Student: The target is the molybdopterin synthase sulfur carrier subunit from Agaricomycotina: MALSQSITILYFAAASTSTGLTTETVPIPESGSLPLNDLPKILISRHPNASGLNDILESSQWSIDAEMVEEPERVVLKGGEEVAVICPVSGG

The starting nanobody, numbered sequentially along its chain, is: EVQLVESGGGVVQPGGSLRLSCVASRIFDDDDFHAWYRQTPGNQRDWLATILSNGLKYYADSVKGRFTVSRDNAKNTVYLQMNSLRPEDTALYYCRDGEYKYWGQGTLVTVSS

Computed backbone of the complex, before any changes:
């Protein structure tokens, strides 16, 4: 039987403002893995009223367990990771 | 114009099944995902499931194993197959995609004996 698995999302700066959250838990699909490149769409679908979230995520970098991700397309999450949305710092 | 139309709701006994449909009124663009939500009176809309254009599917814990989302691109339709229905699944059900900001009227599912 597949066990319930999840990751923890950490939101900072514009991402926190857009979602209204500093953190949330996101389930891993039944397949047991979640490609990092799919995560932005999942977050957008969970927050249909978060203004500008798509643009924020497109311009952001990611960290996993406090280590910056260089090649997001190669990353697959398995559950238990802390995934941070690292927004570009802007004076805006 | 109507962006998405939900249908397929109805009254069903506990343990029963229903399949909901979500049909776009225009030809579907290269949108990457569709999602289902439900709402009970006095509460926020709860996210239930998301399907990506690559076919990957994600579910809330409350429906995992009982609900299945699917998509038929030729018909521009997304489905929610609901099995093993429970009284707590009684709600108004909605669908959306990532490009459109409109909510439809929803389709009502009532699970009662």
């Amino acid at each position: 039987m597949a066990l319930s698995q999840s990751i923890t999302i950490l939101y900072f700066a514009a991402a926190s403002t857009s979602t209204g959250l500093t953190t949330e838990t996101v389930p891993i699909p039944e397949s047991g893995s979640l490609p990092l490149n799919d995560l932005p769409k999942i977050l957008i679908s969970r927050h249909p009223n978060a203004s500008g979230l798509n643009d924020i995520l497109e311009s952001s970098q990611w960290s996993i367990d406090a280590e910056m991700v260089e090649e997001p397309e190669r990353v697959v999450l398995k559950g238990g990771e802390e995934v941070a949305v690292i927004c570009p710092v802007s004076g805006g | 114009e109507v962006q998405l139309v939900e249908s397929g709701g109805g009254v069903v006994q506990p343990g029963g099944s229903l399949r909901l449909s979500c049909v776009a009124s225009r030809i579907f663009d290269d949108d990457d995902f569709h999602a289902w939500y439900r709402q009970t009176p006095g509460n926020q809309r709860d996210w239930l499931a998301t399907i990506l254009s690559n076919g990957l599917k994600y579910y809330a814990d409350s429906v995992k194993g009982r609900f299945t989302v699917s998509r038929d691109n030729a018909k521009n339709t997304v489905y929610l197959q609901m099995n093993s229905l429970r009284p707590e699944d009684t709600a108004l059900y909605y669908c959306r995609d990532g490009e459109y900001k409109y909510w439809g009227q929803g389709t009502l599912v009532t699970v009662s004996s």

Tutor: All structures and binding effects here are computed predictions, not measurements.

Student: Take D32N+L52F in the binder. D32 in CDR1 has no lasting contact, while L52 in CDR2 rests against target D38 and K41. Is the mutant predicted to bind more strongly or weakly than the starting design, our reference?

Tutor: More weakly. N32 stays unengaged, F52 trades target D38 for I42, and binder R96 meets target P48. The ring may fit less well than leucine, but neither replacement is isolated.

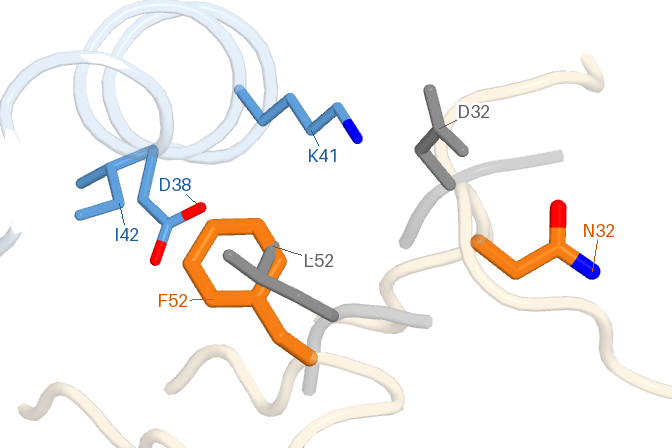
D32N+L52F near target D38, K41 and I42, with old side chains gray, new ones orange and target residues blue. Each close-up shows one of several predicted models, with close polar atoms joined by dashes; the discussion ignores those that don't recur across predictions.

Student: In CDR2, N54 grazes target D38 and K57 grazes target P29. Does N54S+K57T compromise predicted binding?

Tutor: No, it matches the reference. S54 drifts out of contact and T57 still brushes P29, so these marginal contacts seem to matter little.

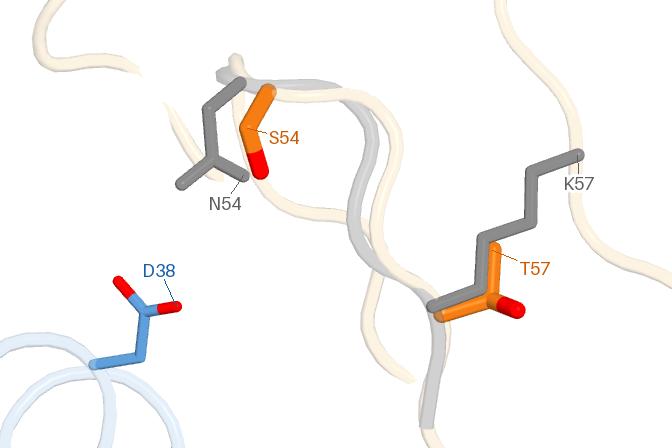
N54S+K57T beside target D38.

Student: L56, also in CDR2, leans on target P35. Which way does modelled binding move with L56S?

Tutor: Upward, making this the reference. S56 gives up P35 and only skims target D38. A small polar residue may suit that acidic neighborhood, though the contacts don't explain the gain.

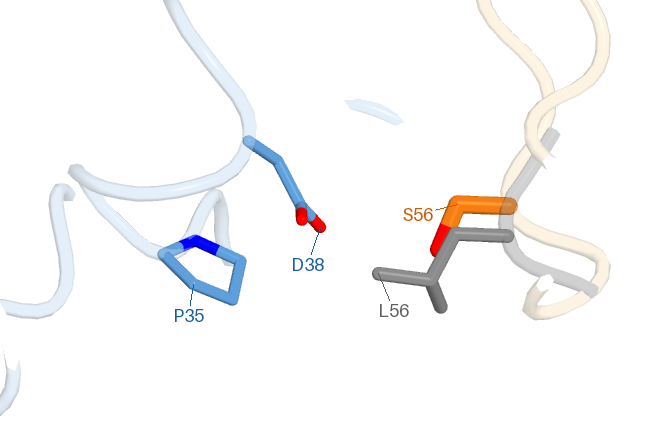
L56S with target P35 and D38.

Student: F33 in CDR1 covers K41, I44 and S45 on a target helix, and binder A35 just reaches S45. Is F33Q+A35V expected to be stronger or weaker?

Tutor: Much weaker. Q33 touches only K41, hydrogen bonding to its backbone, while V35 meets S45 and binder Y100 meets I44. Lost aromatic coverage could be responsible, as could crowding by valine.

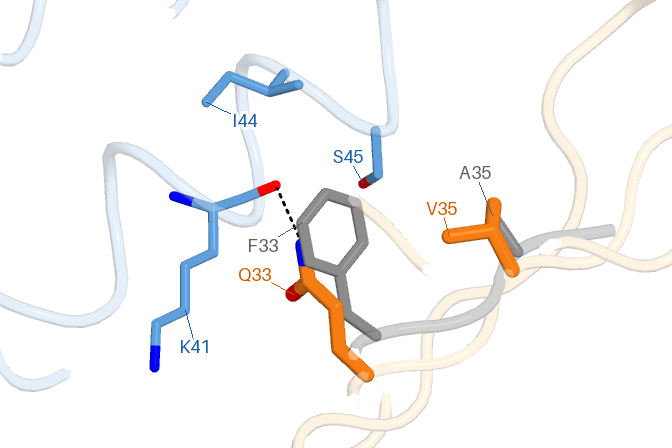
F33Q+A35V against target K41, I44 and S45.

Student: In this reference, binder N54 hydrogen bonds to target D38. Does N54S alone compromise predicted binding?

Tutor: No, it's about level. The bond disappears, and binder Y37 settles against target S45. Water may readily stand in for such a polar partner.

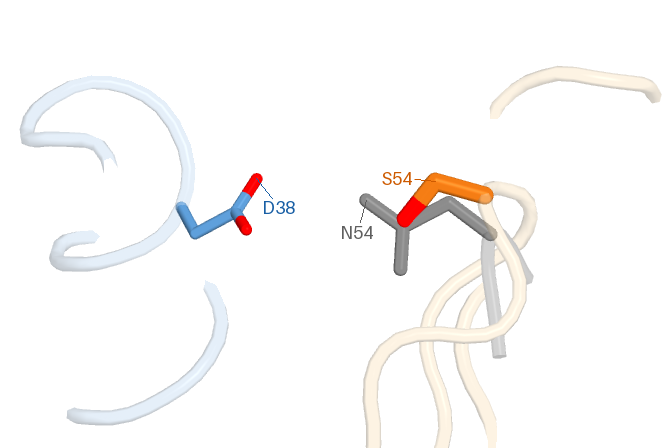
N54S near target D38.

Student: T50 in CDR2 both presses on target S45 and hydrogen bonds to it. Where does T50S take computed binding?

Tutor: Downward. Serine keeps the bond but loses the packing. It lacks only threonine's methyl group, so that group probably provides a snug fit against the helix.

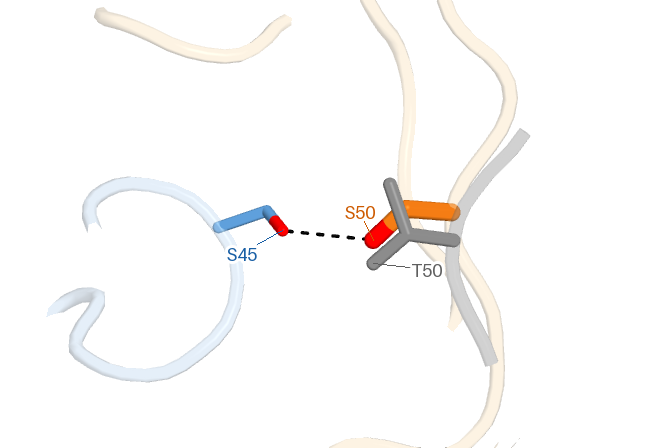
T50S at target S45.

Student: F33S+Y59F changes the ring over target K41, I44 and S45, plus a CDR2 tyrosine that grazes target P27. Is the prediction stronger or weaker?

Tutor: Weaker. S33 hardly reaches K41, F59 brushes target P27 and E30, and binder D31 gains a backbone hydrogen bond to K41. Losing the ring at 33 is the likelier cause, since contacts at 59 change little.

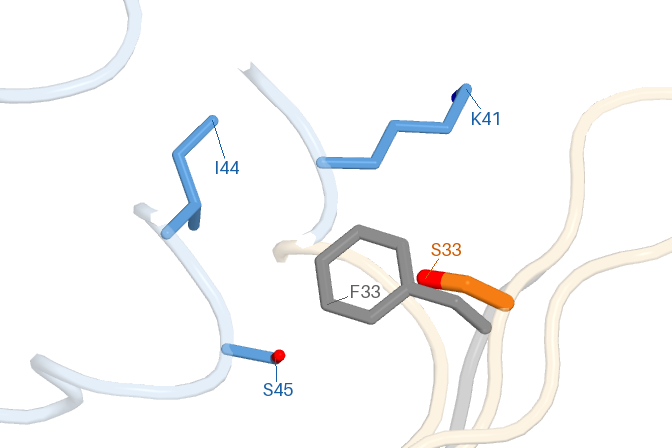
F33S facing target K41, I44 and S45.

Student: Binder L52 lies against target D38 and K41, with binder Y59 at the fringe by target P27. Does L52F+Y59R compromise modelled binding?

Tutor: Yes, severely. The binder has no reliable predicted placement, so there are no contacts to explain it. Both mutants containing L52F fare poorly, but each carries another change.

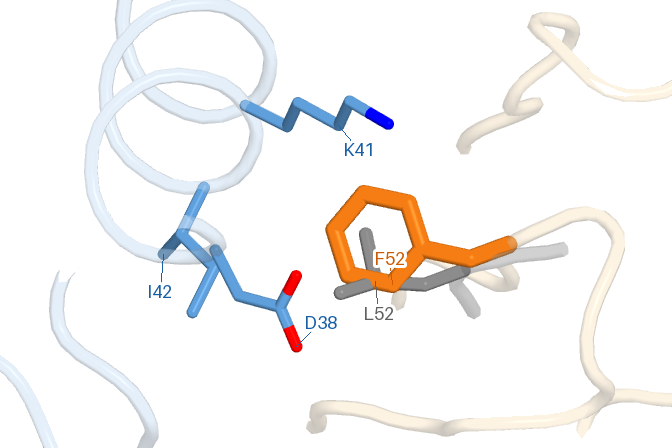
L52F with target D38, K41 and I42.

Student: Y58 in CDR2 sits on target P29, L34 and I42, while K101 in CDR3 has no regular partner. Which direction does predicted binding move with Y58L+K101I?

Tutor: Nowhere, so the reference stays. L58 contacts target P27, P29 and I42, and I101 reaches target P48. Binder Q44 and S56 also pick up target N49 and P29, respectively. Leucine may serve this hydrophobic patch adequately, or the added contacts may offset a loss.

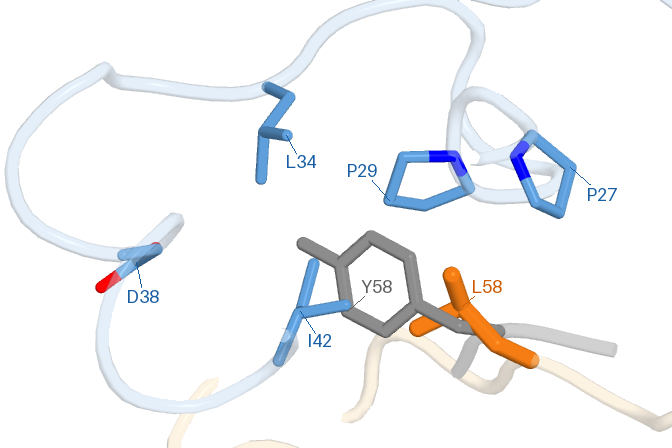
Y58L among target P27, P29, L34, D38 and I42.

Student: F33H+N54Y replaces the binder's cover for target K41, I44 and S45, and its hydrogen bond to target D38. Is it expected to be stronger or weaker?

Tutor: Weaker. H33 retains only K41 and Y54 finds no partner, although binder W47 gains S45. Since N54S was tolerated, I suspect the smaller, more polar ring at 33.

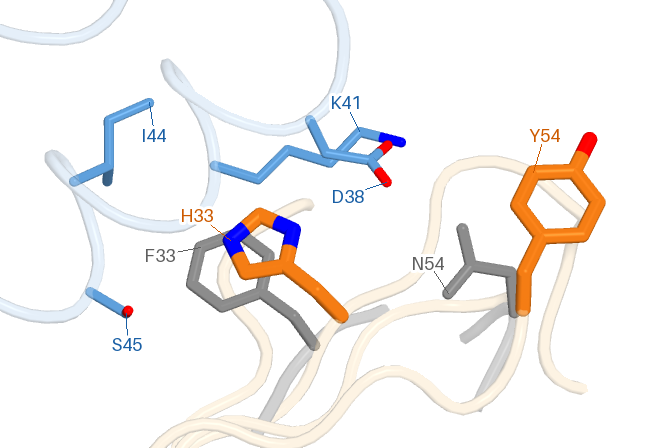
F33H+N54Y near target D38, K41, I44 and S45.

Student: Neither G98 nor K101 in CDR3 holds a steady target contact. Does G98N+K101G compromise predicted binding?

Tutor: No, it improves it and becomes the reference. N98 hydrogen bonds to target S45, while G101 touches nothing. Binder W47 gains S45 as F33 loses it, and binder Y58 now packs and hydrogen bonds with target D38. The new polar bonds plausibly help, but the credit belongs to the pair.

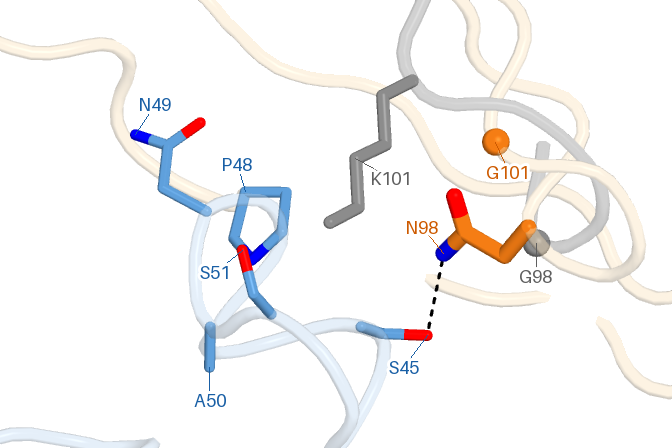
G98N+K101G near target S45, P48 and N49.

Student: H34 in CDR1 and K57 in CDR2 also lack stable contacts in this reference. Which way does computed binding go with H34M+K57T?

Tutor: Upward, and both carry forward into the reference. Neither new side chain engages the target, but the backbone of binder D31 bonds to target K41. An indirect effect on loop shape is possible, though the contacts don't establish it.

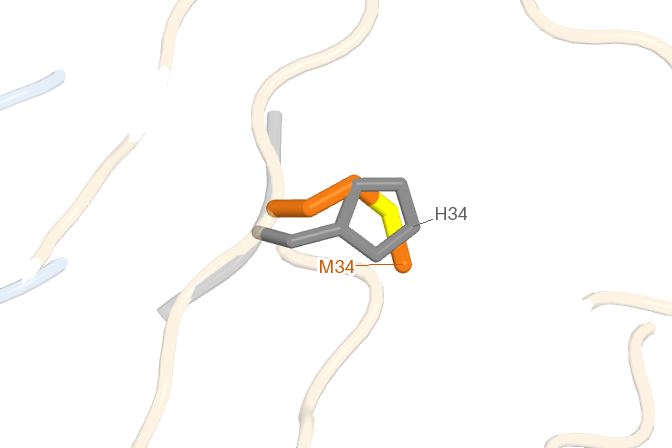
H34M, with no target residue close enough to draw.

Student: Binder F33 now rests on target K41 and I44, and binder T50 still packs and bonds with target S45. Is F33S+T50Q predicted to be stronger or weaker?

Tutor: Weaker. S33 scarcely touches K41, while Q50 lies against S45 and bonds to K41's backbone. Binder Y37 and W47 add hydrogen bonds to S45, and N54 adds one to target D38. Extra polar bonds apparently cannot replace the original close fit.

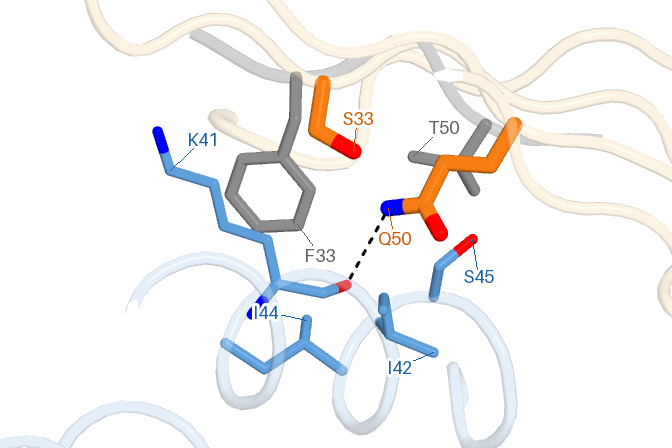
F33S+T50Q along target K41, I42, I44 and S45.

Student: Binder N54 only grazes target D38 in the reference. Does N54R compromise expected binding?

Tutor: No, it's on par, so N54 stays. Arginine forms a salt bridge with D38, but the cost of ordering a long side chain and displacing water may cancel the benefit.

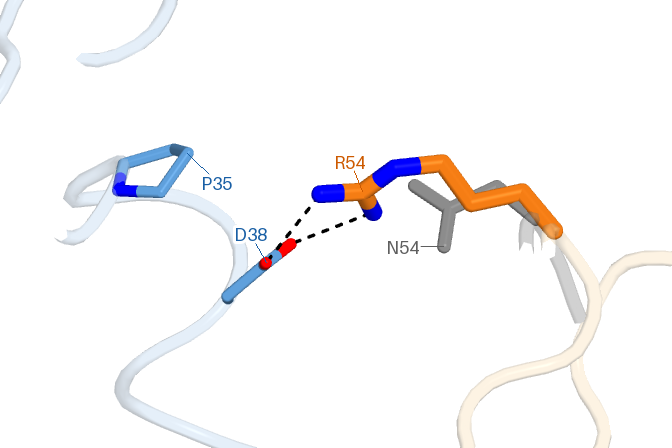
N54R beside target P35 and D38.

Student: Binder L52 contacts target D38 and K41. Binder Y58 spans target P29, L34, D38 and I42, hydrogen bonding to D38. Where does L52M+Y58D move modelled binding?

Tutor: Downward. M52 keeps leucine's partners, but D58 exchanges all of tyrosine's for a salt bridge with target R46. Binder T50 loses its bond to target S45, and R96 lets go of target P48. Leaving the hydrophobic patch uncovered is the probable cost.

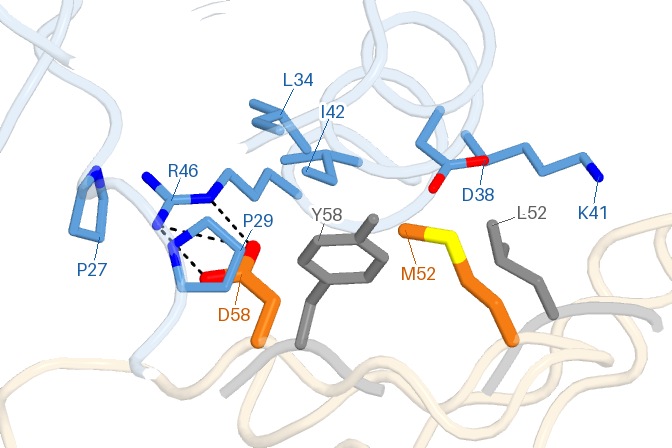
L52M+Y58D near target P29, L34, D38, K41, I42 and R46.

Student: T50I+Y58E alters that same tyrosine and the threonine bonded to target S45. Is the prediction stronger or weaker?

Tutor: Far weaker. I50 touches target I42 and S45 but has no hydroxyl for bonding. E58 meets target P27 and pairs with R46, abandoning tyrosine's patch. Binder D31 and R96 also lose their hydrogen bonds. Both replacements may contribute, and again a salt bridge doesn't compensate.

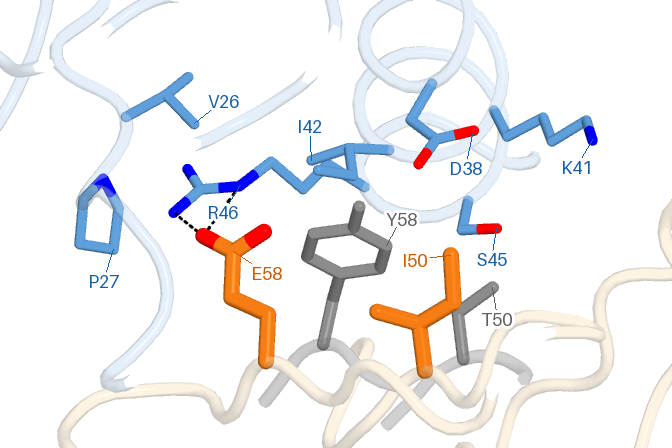
T50I+Y58E near target P27, D38, I42, S45 and R46.

Student: D30 in CDR1 brushes target K41, while R96 in CDR3 lies against target P48 and bonds to its backbone. Does D30R+R96G compromise predicted binding?

Tutor: Yes, heavily. Neither new residue holds a contact, binder Y58 releases target D38, and N98 loses its bond to target S45, despite a few gains elsewhere. R96 likely anchors this side, though an arginine near target K41 could also be unfavorable.

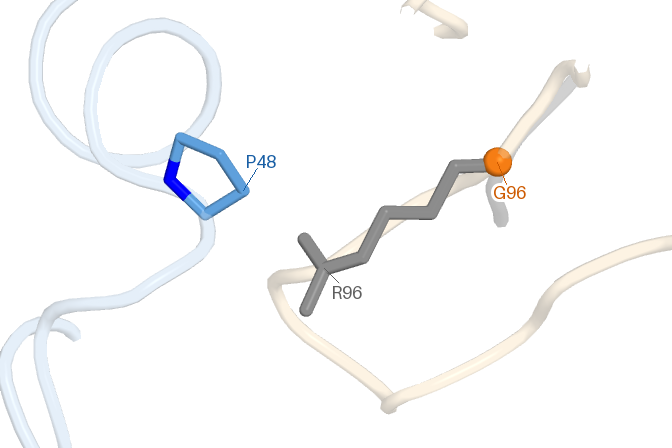
R96G beside target P48.

Student: Which design comes out best overall?

Tutor: The one carrying H34M+L56S+K57T+G98N+K101G, predicted to bind far better than the start, with a confidently modelled interface: EVQLVESGGGVVQPGGSLRLSCVASRIFDDDDFMAWYRQTPGNQRDWLATILSNGSTYYADSVKGRFTVSRDNAKNTVYLQMNSLRPEDTALYYCRDNEYGYWGQGTLVTVSS

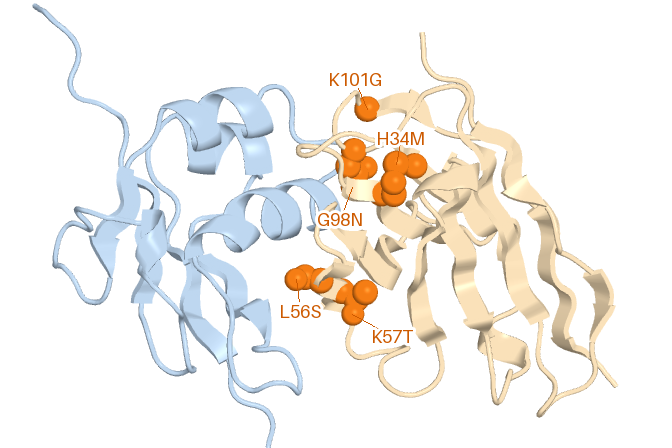
The final complex, with the target pale blue, the binder pale orange and side chains that differ from the start as orange spheres.

Student: What does this target want from a binder?

Tutor: The predictions favor close packing on the target's D38 to R46 helix and neighboring prolines, supported by hydrogen bonds. In the binder, that means phenylalanine at 33 over K41 and I44, threonine's methyl and hydroxyl at 50 against S45, and leucine at 52 by D38 and K41. Position 58 suits a large hydrophobic residue over P29 and I42, with tyrosine also bonding to D38.

Binder R96, Y37 and W103 hold target P48, while W47 and N98 meet target S45. Serine is preferred to leucine at binder position 56, and charge pairing at 54 adds little.

The predictions discourage small or polar residues at 33, trimming T50, phenylalanine at 52, acids at 58 and removing R96. Of those warnings, only the one about T50 rests on a single replacement; the others are inferred from paired changes.